# A helical minibinder against PaaJ

The target is the bacterial phenylacetate-CoA oxygenase subunit PaaJ: MVTIAVDRVRRVAGEVTDPEIPVLTIDDLGILRDVRIDGSDHVDVDISPTYSGCPALETIQADVAQRVRDAGYENVTVNVVLSPPWTTDWMSDAGRRKLREYGIAPPRSRGADMRLLQLAVECPVCGAAHTNEVAHFASTPCQALRRCGSCSEPFQHFKEH

The starting design is a two-helix minibinder of 78 residues: PSRRERREAEARRLMILAITAYFNFIEFEEDYRDEMARLPPSDGERRRELERIHRNEARDFQAYKASLYAQMRAVRAQ

The site is built mostly from loops. The binder's first helix runs past target Y102 and I104, a hydrophobic patch around I21, M91 and L99, then Y51 and W86, and on toward R110 and F137. The second helix reaches target E20, Y51 and P141. All structures and binding effects here come from computation, not from experiment. Each mutant is compared with the template, the best design so far.

## The Y102, F137 and Y51 contacts

We begin with I to R at position 16, where the isoleucine lies against target Y102 and I104. The substitution is predicted to be neutral and is not kept. Arginine holds both contacts and adds target G103, its aliphatic stem probably standing in for isoleucine, while binder R12 loses its hydrogen bond to the Y102 backbone.

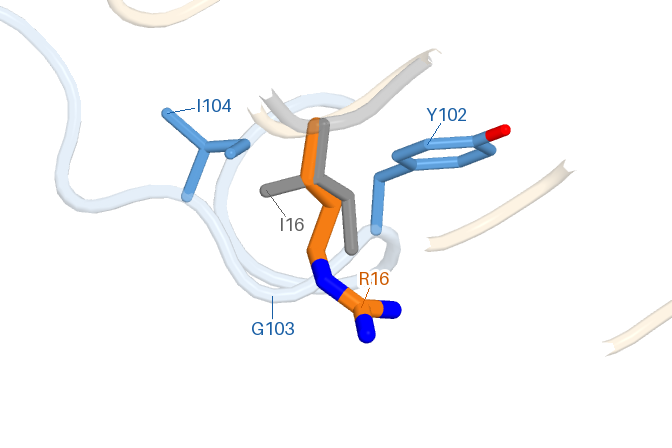
I to R at position 16 beside target Y102, G103 and I104, with the old side chain gray, the new one orange and target residues blue. These views use one predicted model apiece and draw its polar contacts as dashes; the description keeps to bonds found in a majority of the models.

Y to Q at position 32 replaces a ring that rests on target F137. Predicted binding is about the same, so the template stays. Glutamine makes no steady contact and the binder shifts, losing some hydrogen bonds and gaining others to target S52 and Y51. This aromatic pairing appears dispensable.

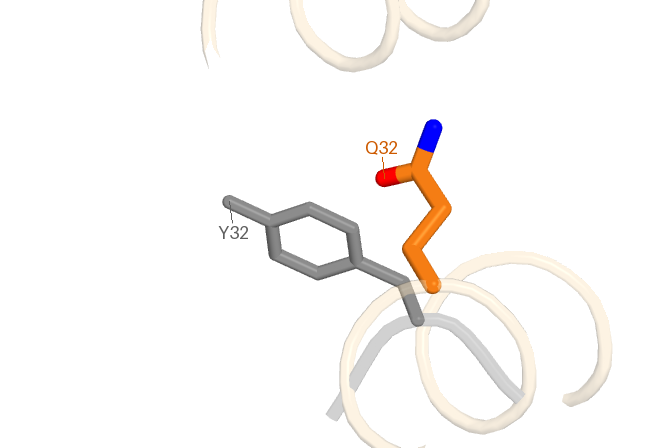
Y to Q at position 32, with no target residue close enough to draw.

F to L at position 61 exchanges a second-helix ring that meets target Y51. This mutant outperforms in silico and becomes the template. Leucine only grazes target F137, but in the shifted pose binder E30 gains a hydrogen bond to target T88, and binder K65 one to Y51. The benefit may come from that resettling more than from leucine's own contacts.

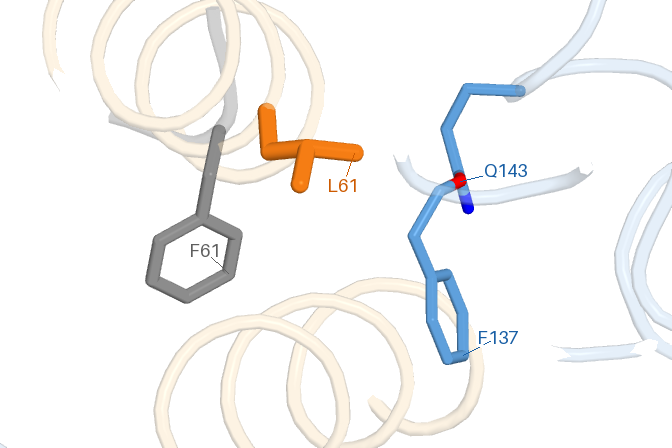
F to L at position 61, with target F137 and Q143.

## Around T88 and the flanks of the site

The next mutant combines A to L at position 21, F to L at 25 and E to M at 30. The alanine has no steady partner, the phenylalanine touches target Y51, and the glutamate hydrogen-bonds to target T87 and T88 beside R110. Predicted binding is weaker, and the set is dropped. L21 finds no partner, L25 keeps Y51, and M30 merely leans on T87. The lost hydrogen bonds are the likeliest cause, though none of the substitutions is isolated.

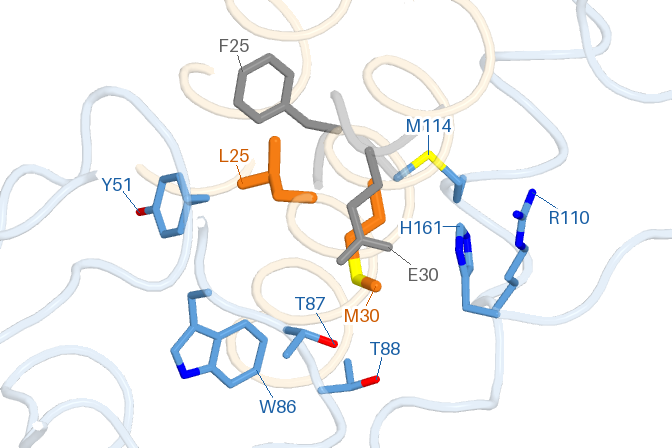
E to M at position 30 and F to L at 25, near target Y51, T87, T88 and R110.

F to V at position 25 comes with D to F at 31 and Y to F at 64. The old F25 touches target Y51, D31 touches target V134, and Y64 has no regular contact. Together they are predicted to diminish binding sharply. The pose shifts, with V25 still on Y51, F31 against target H161 and F64 against target S139. Trading a carboxylate for a bulky ring near the target's arginines may be costly, but so may shrinking residue 25.

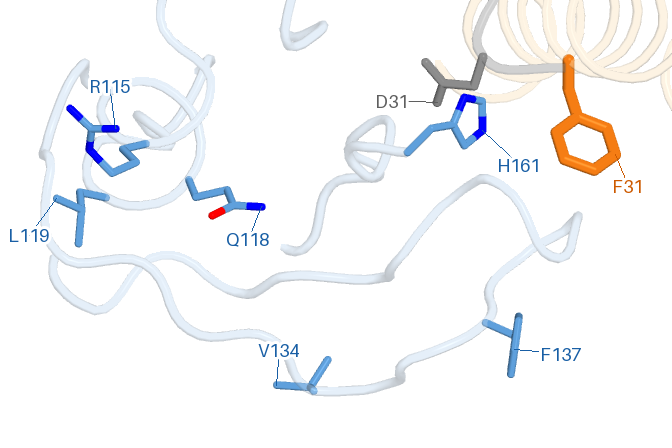
D to F at position 31, among target residues including V134, F137 and H161.

Next come I to K at position 16, T to H at 20 and E to Y at 57. The isoleucine contacts target Y102 and I104, the threonine brushes I104, and the glutamate lies against target A138. This mutant underperforms badly in silico. K16 retains both partners, H20 settles against I104, and Y57 has none. These modest contact changes do not explain so large a drop.

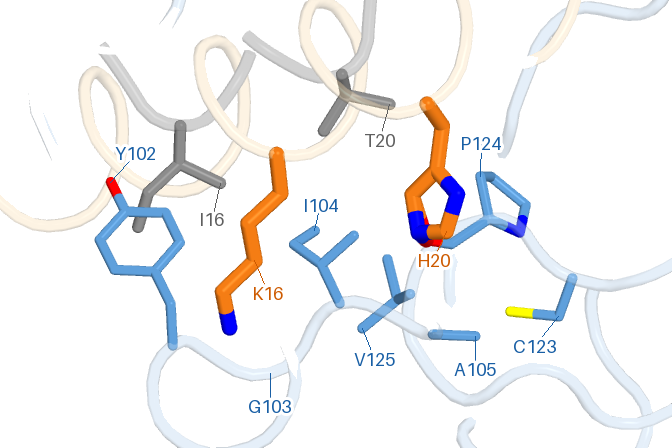
I to K at position 16 and T to H at 20, near target Y102, G103 and I104.

## The W86, E20 and Y102 surfaces

I to R at position 16 returns, joined by I to V at 26 and Y to H at 64. I16 rests on target Y102 and I104, I26 sits among target T50, Y51 and W86, and Y64 is unengaged. Predicted binding is stronger, and all three enter the template. R16 adds G103, V26 keeps the same neighbours in a shifted pose, and H64 makes no steady contact. Since the arginine alone was neutral in the starting design, a better fit of the smaller valine is plausible, though unproven.

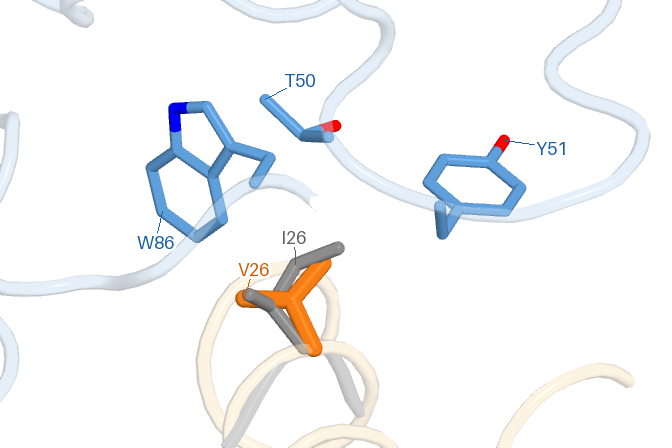
I to V at position 26, with target T50, Y51 and W86.

Y to T at position 69 alters a residue that touches target E20 and hydrogen-bonds to its backbone. The model sees little difference, and tyrosine stays. Threonine makes both interactions as the pose adjusts, suggesting that a hydroxyl serves here without the ring.

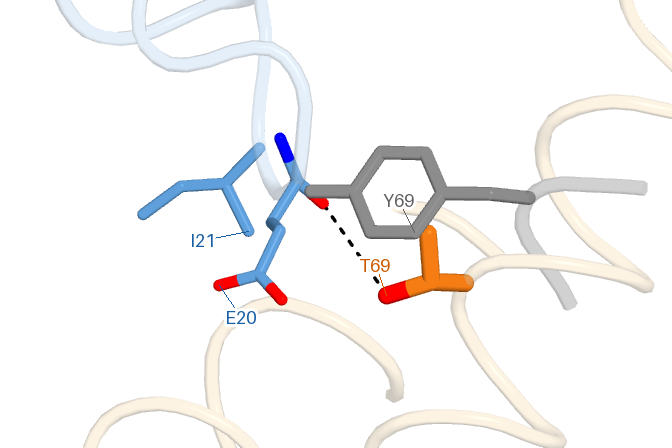
Y to T at position 69, beside target E20 and I21.

The same Y to T at position 69 is now combined with R to Q at 12 and R to V at 16. In the template, R12 skims target Y102, R16 covers target Y102, G103 and I104, and Y69 holds E20. The combination is predicted to be highly deleterious, and the binder can no longer be placed reliably. Because T69 alone is tolerated, suspicion falls on shortening one or both arginines.

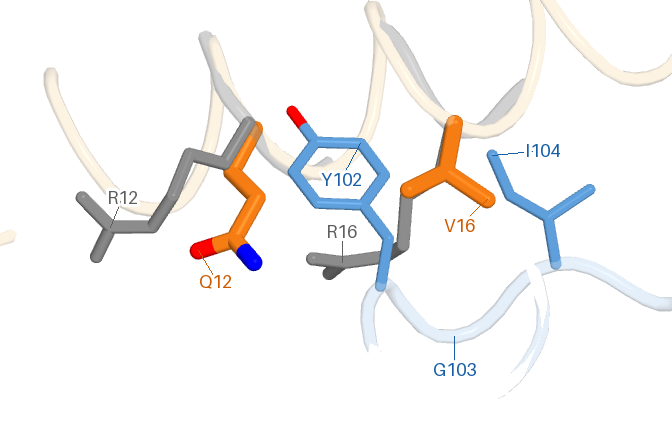
R to V at position 16 and R to Q at 12, overlaid on the template's pose near target Y102, G103 and I104.

Another mutant carries R to G at position 16, Y to H at 22 and D to E at 34. R16 lies along target Y102 to I104; Y22 contacts target E20, I21 and Y51 and hydrogen-bonds to T50; D34 forms a salt bridge with target R110. Predicted binding is far weaker, with no trustworthy pose. Glycine removes a contacting side chain and tends to destabilize helices, while histidine is rather polar beside I21. Either could contribute.

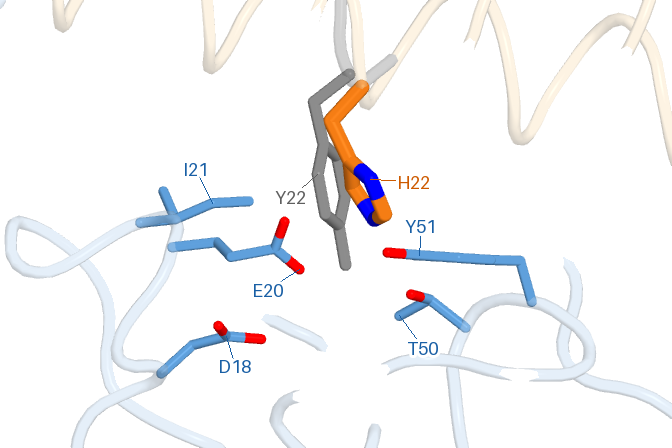
Y to H at position 22, overlaid on the template's pose with target D18, E20, I21, T50 and Y51.

## The edges of the interface

R to K at position 12, E to K at 57 and D to N at 60 involve an arginine that just reaches target Y102 and two acids without steady partners. The set is predicted to be neutral and is not adopted. K12 lies against Y102, while K57 and N60 remain free, which probably explains why the considerable change in charge is tolerated.

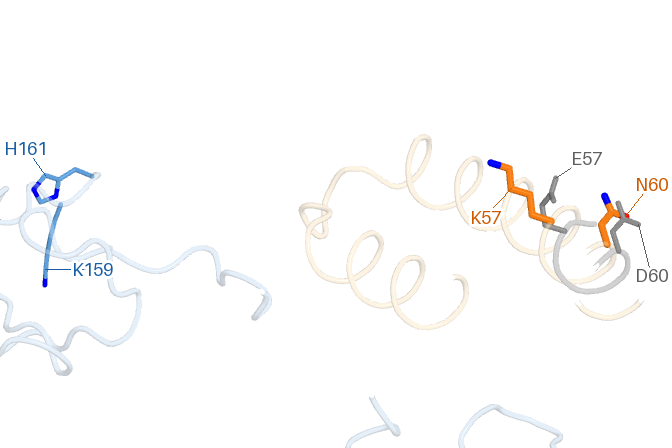
E to K at position 57 and D to N at 60, with target K159 and H161.

Next are R to K at position 46, E to Q at 57 and Q to L at 62. Of the old residues, only Q62 makes even a glancing contact, with target Y51. In silico, the mutant underperforms by a wide margin. It adopts a different pose in which none of the new residues steadily engages the target. Local contacts offer no explanation.

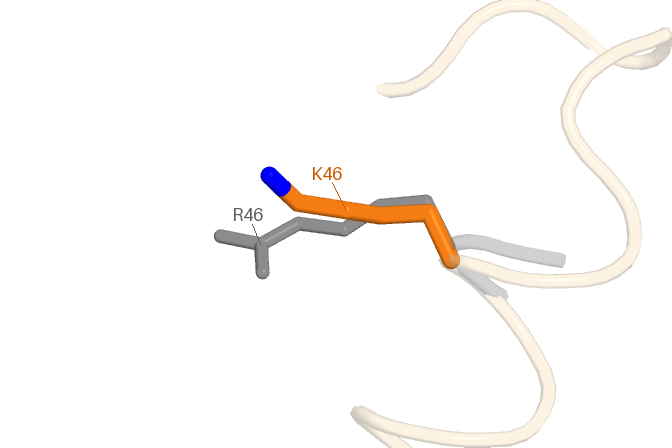
R to K at position 46, with no target residue near enough to show.

## The patch around M91 and L99

F to L at position 23 is combined with N to E at 24 and I to V at 53. F23 nestles among target I21, L29, M91, L99 and P107, N24 has no steady partner, and I53 touches target P141. The trio is predicted to diminish binding greatly, leaving the pose uncertain. Two hydrophobic contacts shrink at once, so this mutant cannot apportion the blame.

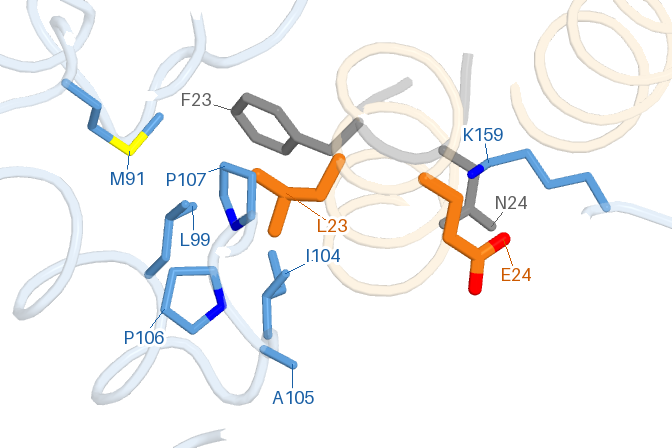
F to L at position 23 and N to E at 24, overlaid on the template's pose near target M91, L99, I104 and P107.

F to L at position 23 is then tested alone, at that same hydrophobic patch. Predicted binding is again far weaker, with no dependable placement. This substitution is thus enough to account for the previous result. Leucine is hydrophobic too, but presumably lacks the reach and flat face needed to fill the pocket.

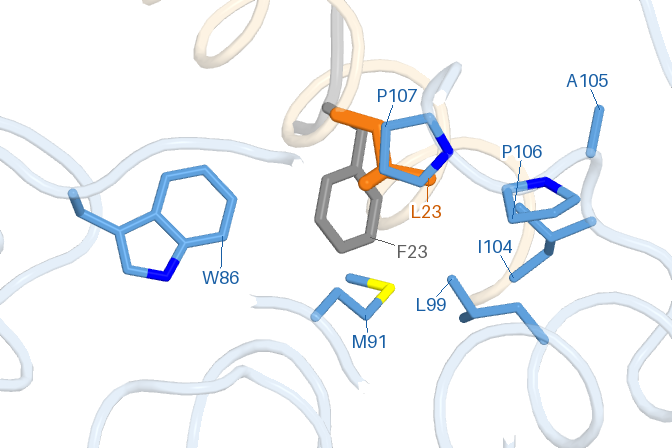
F to L at position 23, overlaid on the template's pose near target W86, M91, L99 and P107.

F to M at position 23 comes with R to Q at 12 and N to S at 24, changing the pocket residue, a light touch on target Y102 and an unengaged side chain. This is predicted to be strongly deleterious, and no convincing complex emerges. Flexible methionine may be a poor substitute for the ring, although Q12 has also appeared in an earlier mutant that lost its pose.

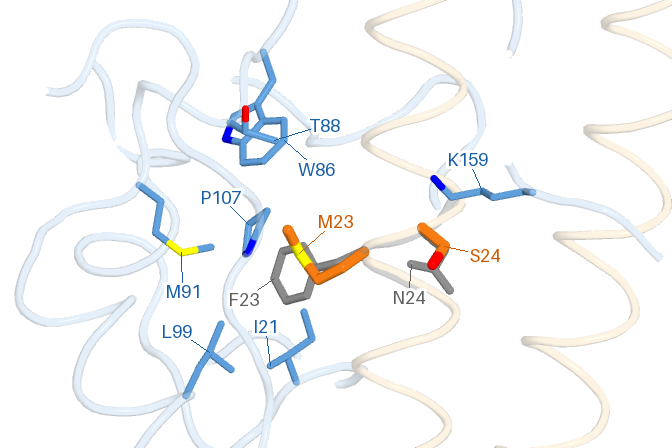
F to M at position 23 and N to S at 24, overlaid on the template's pose near target I21, M91, L99 and P107.

## Around Y51 and along both helices

R to I at position 16 and L to F at 61 restore starting residues, alongside Y to I at 22. R16 spans target Y102 to I104, L61 now has no steady contact, and Y22 touches target E20, I21 and Y51 while hydrogen-bonding to T50. The combination is predicted to boost binding and becomes the template. I22 keeps those three neighbours without the hydrogen bond, I16 holds Y102 and I104, and F61 regains Y51. Binder R12 recovers its bond to the Y102 backbone, and binder E27 gains one to target R108. No substitution can claim sole credit, but the best choice at 61 seems to depend on its surroundings.

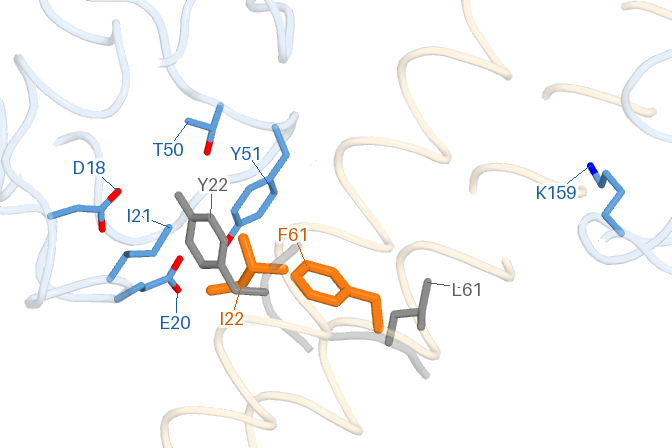
Y to I at position 22 and L to F at 61, near target E20, I21, T50 and Y51.

I to R at position 16 is now tried with R to E at 46 and Q to F at 62. I16 touches target Y102 and I104, R46 hydrogen-bonds to the backbone of target F137, and Q62 grazes target Y51 and G53. Predicted binding falls steeply. The binder docks differently, with R16 and E46 disengaged and F62 against target L145, P154, F155 and Q156. As R16 was tolerated before, the charge reversal or the new ring is the likelier cause.

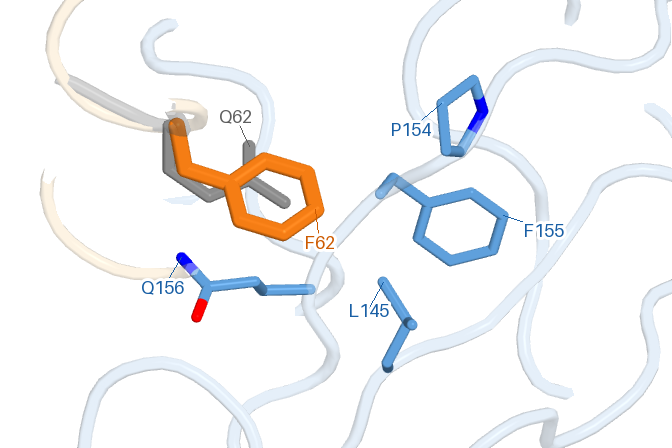
Q to F at position 62, with target L145, P154, F155 and Q156.

R to S at position 12, F to A at 23 and D to E at 34 alter, respectively, the hydrogen bond to target Y102, the pocket residue and the salt bridge to target R110. The mutant underperforms heavily in silico and has no reliable pose. Given the leucine result, emptying the pocket with alanine is probably sufficient.

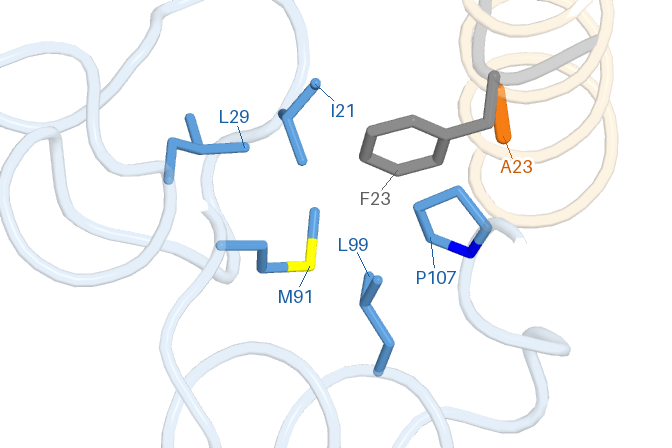
F to A at position 23, overlaid on the template's pose with target I21, L29, M91, L99 and P107.

R to D at position 33 accompanies E to D at 49 and F to I at 61. R33 rests on target P85 and hydrogen-bonds to the W86 backbone, E49 brushes target A138, and F61 meets target Y51. Predicted binding is much weaker, and the binder's position is unresolved. Aspartate cannot donate arginine's hydrogen bond, and all three new residues are poorer helix formers, so several causes are possible.

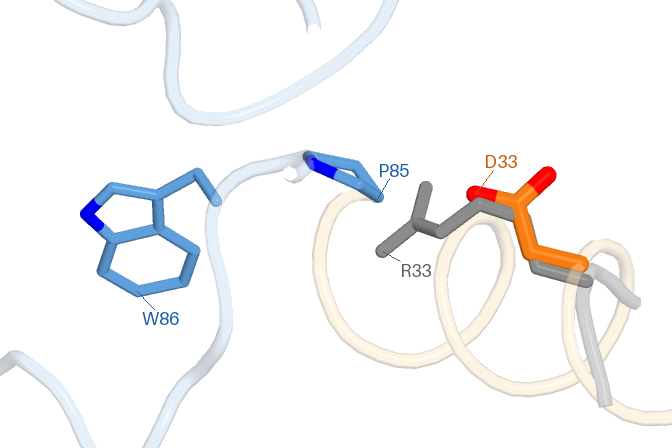
R to D at position 33, overlaid on the template's pose beside target P85 and W86.

## What the PaaJ surface favors

The best design is the template that acquired I22. It far outperforms the start in silico and has a confidently modelled interface. Its net substitutions are Y to I at position 22, I to V at 26 and Y to H at 64.

Its sequence is: PSRRERREAEARRLMILAITAIFNFVEFEEDYRDEMARLPPSDGERRRELERIHRNEARDFQAHKASLYAQMRAVRAQ

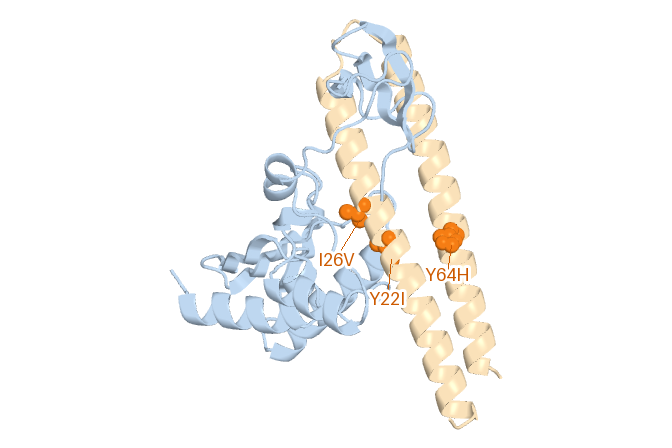
The final complex, with the target pale blue, the binder pale orange and side chains that differ from the start as orange spheres.

Above all, the predictions favor phenylalanine at binder position 23, in the pocket formed by target I21, L29, M91, L99 and P107. Around it they favor compact hydrophobic residues: binder I19 and I22 against target I21, and binder V26 against target Y51 and W86. Binder F25 and F61 also contact Y51, although leucine at 61 was preferred in the starting context. Beside target Y102, the better designs have isoleucine or arginine at binder position 16 and a long basic residue at 12.

Farther along, the favored design is polar. Binder E30, D31 and D34 face target R108 and R110, with E30 also hydrogen-bonding to T87 and T88, while binder R33 bonds to the backbone of target W86. Binder position 32 tolerates glutamine, and 69 accepts either tyrosine or threonine.

The clearest thing to avoid is a smaller, nonaromatic residue at binder position 23. On evidence from combined substitutions only, the predictions also disfavor hydrophobic replacements at 30 and 31, short side chains at 12 and 16, charge reversal at 33, and changing 46 while making 62 hydrophobic.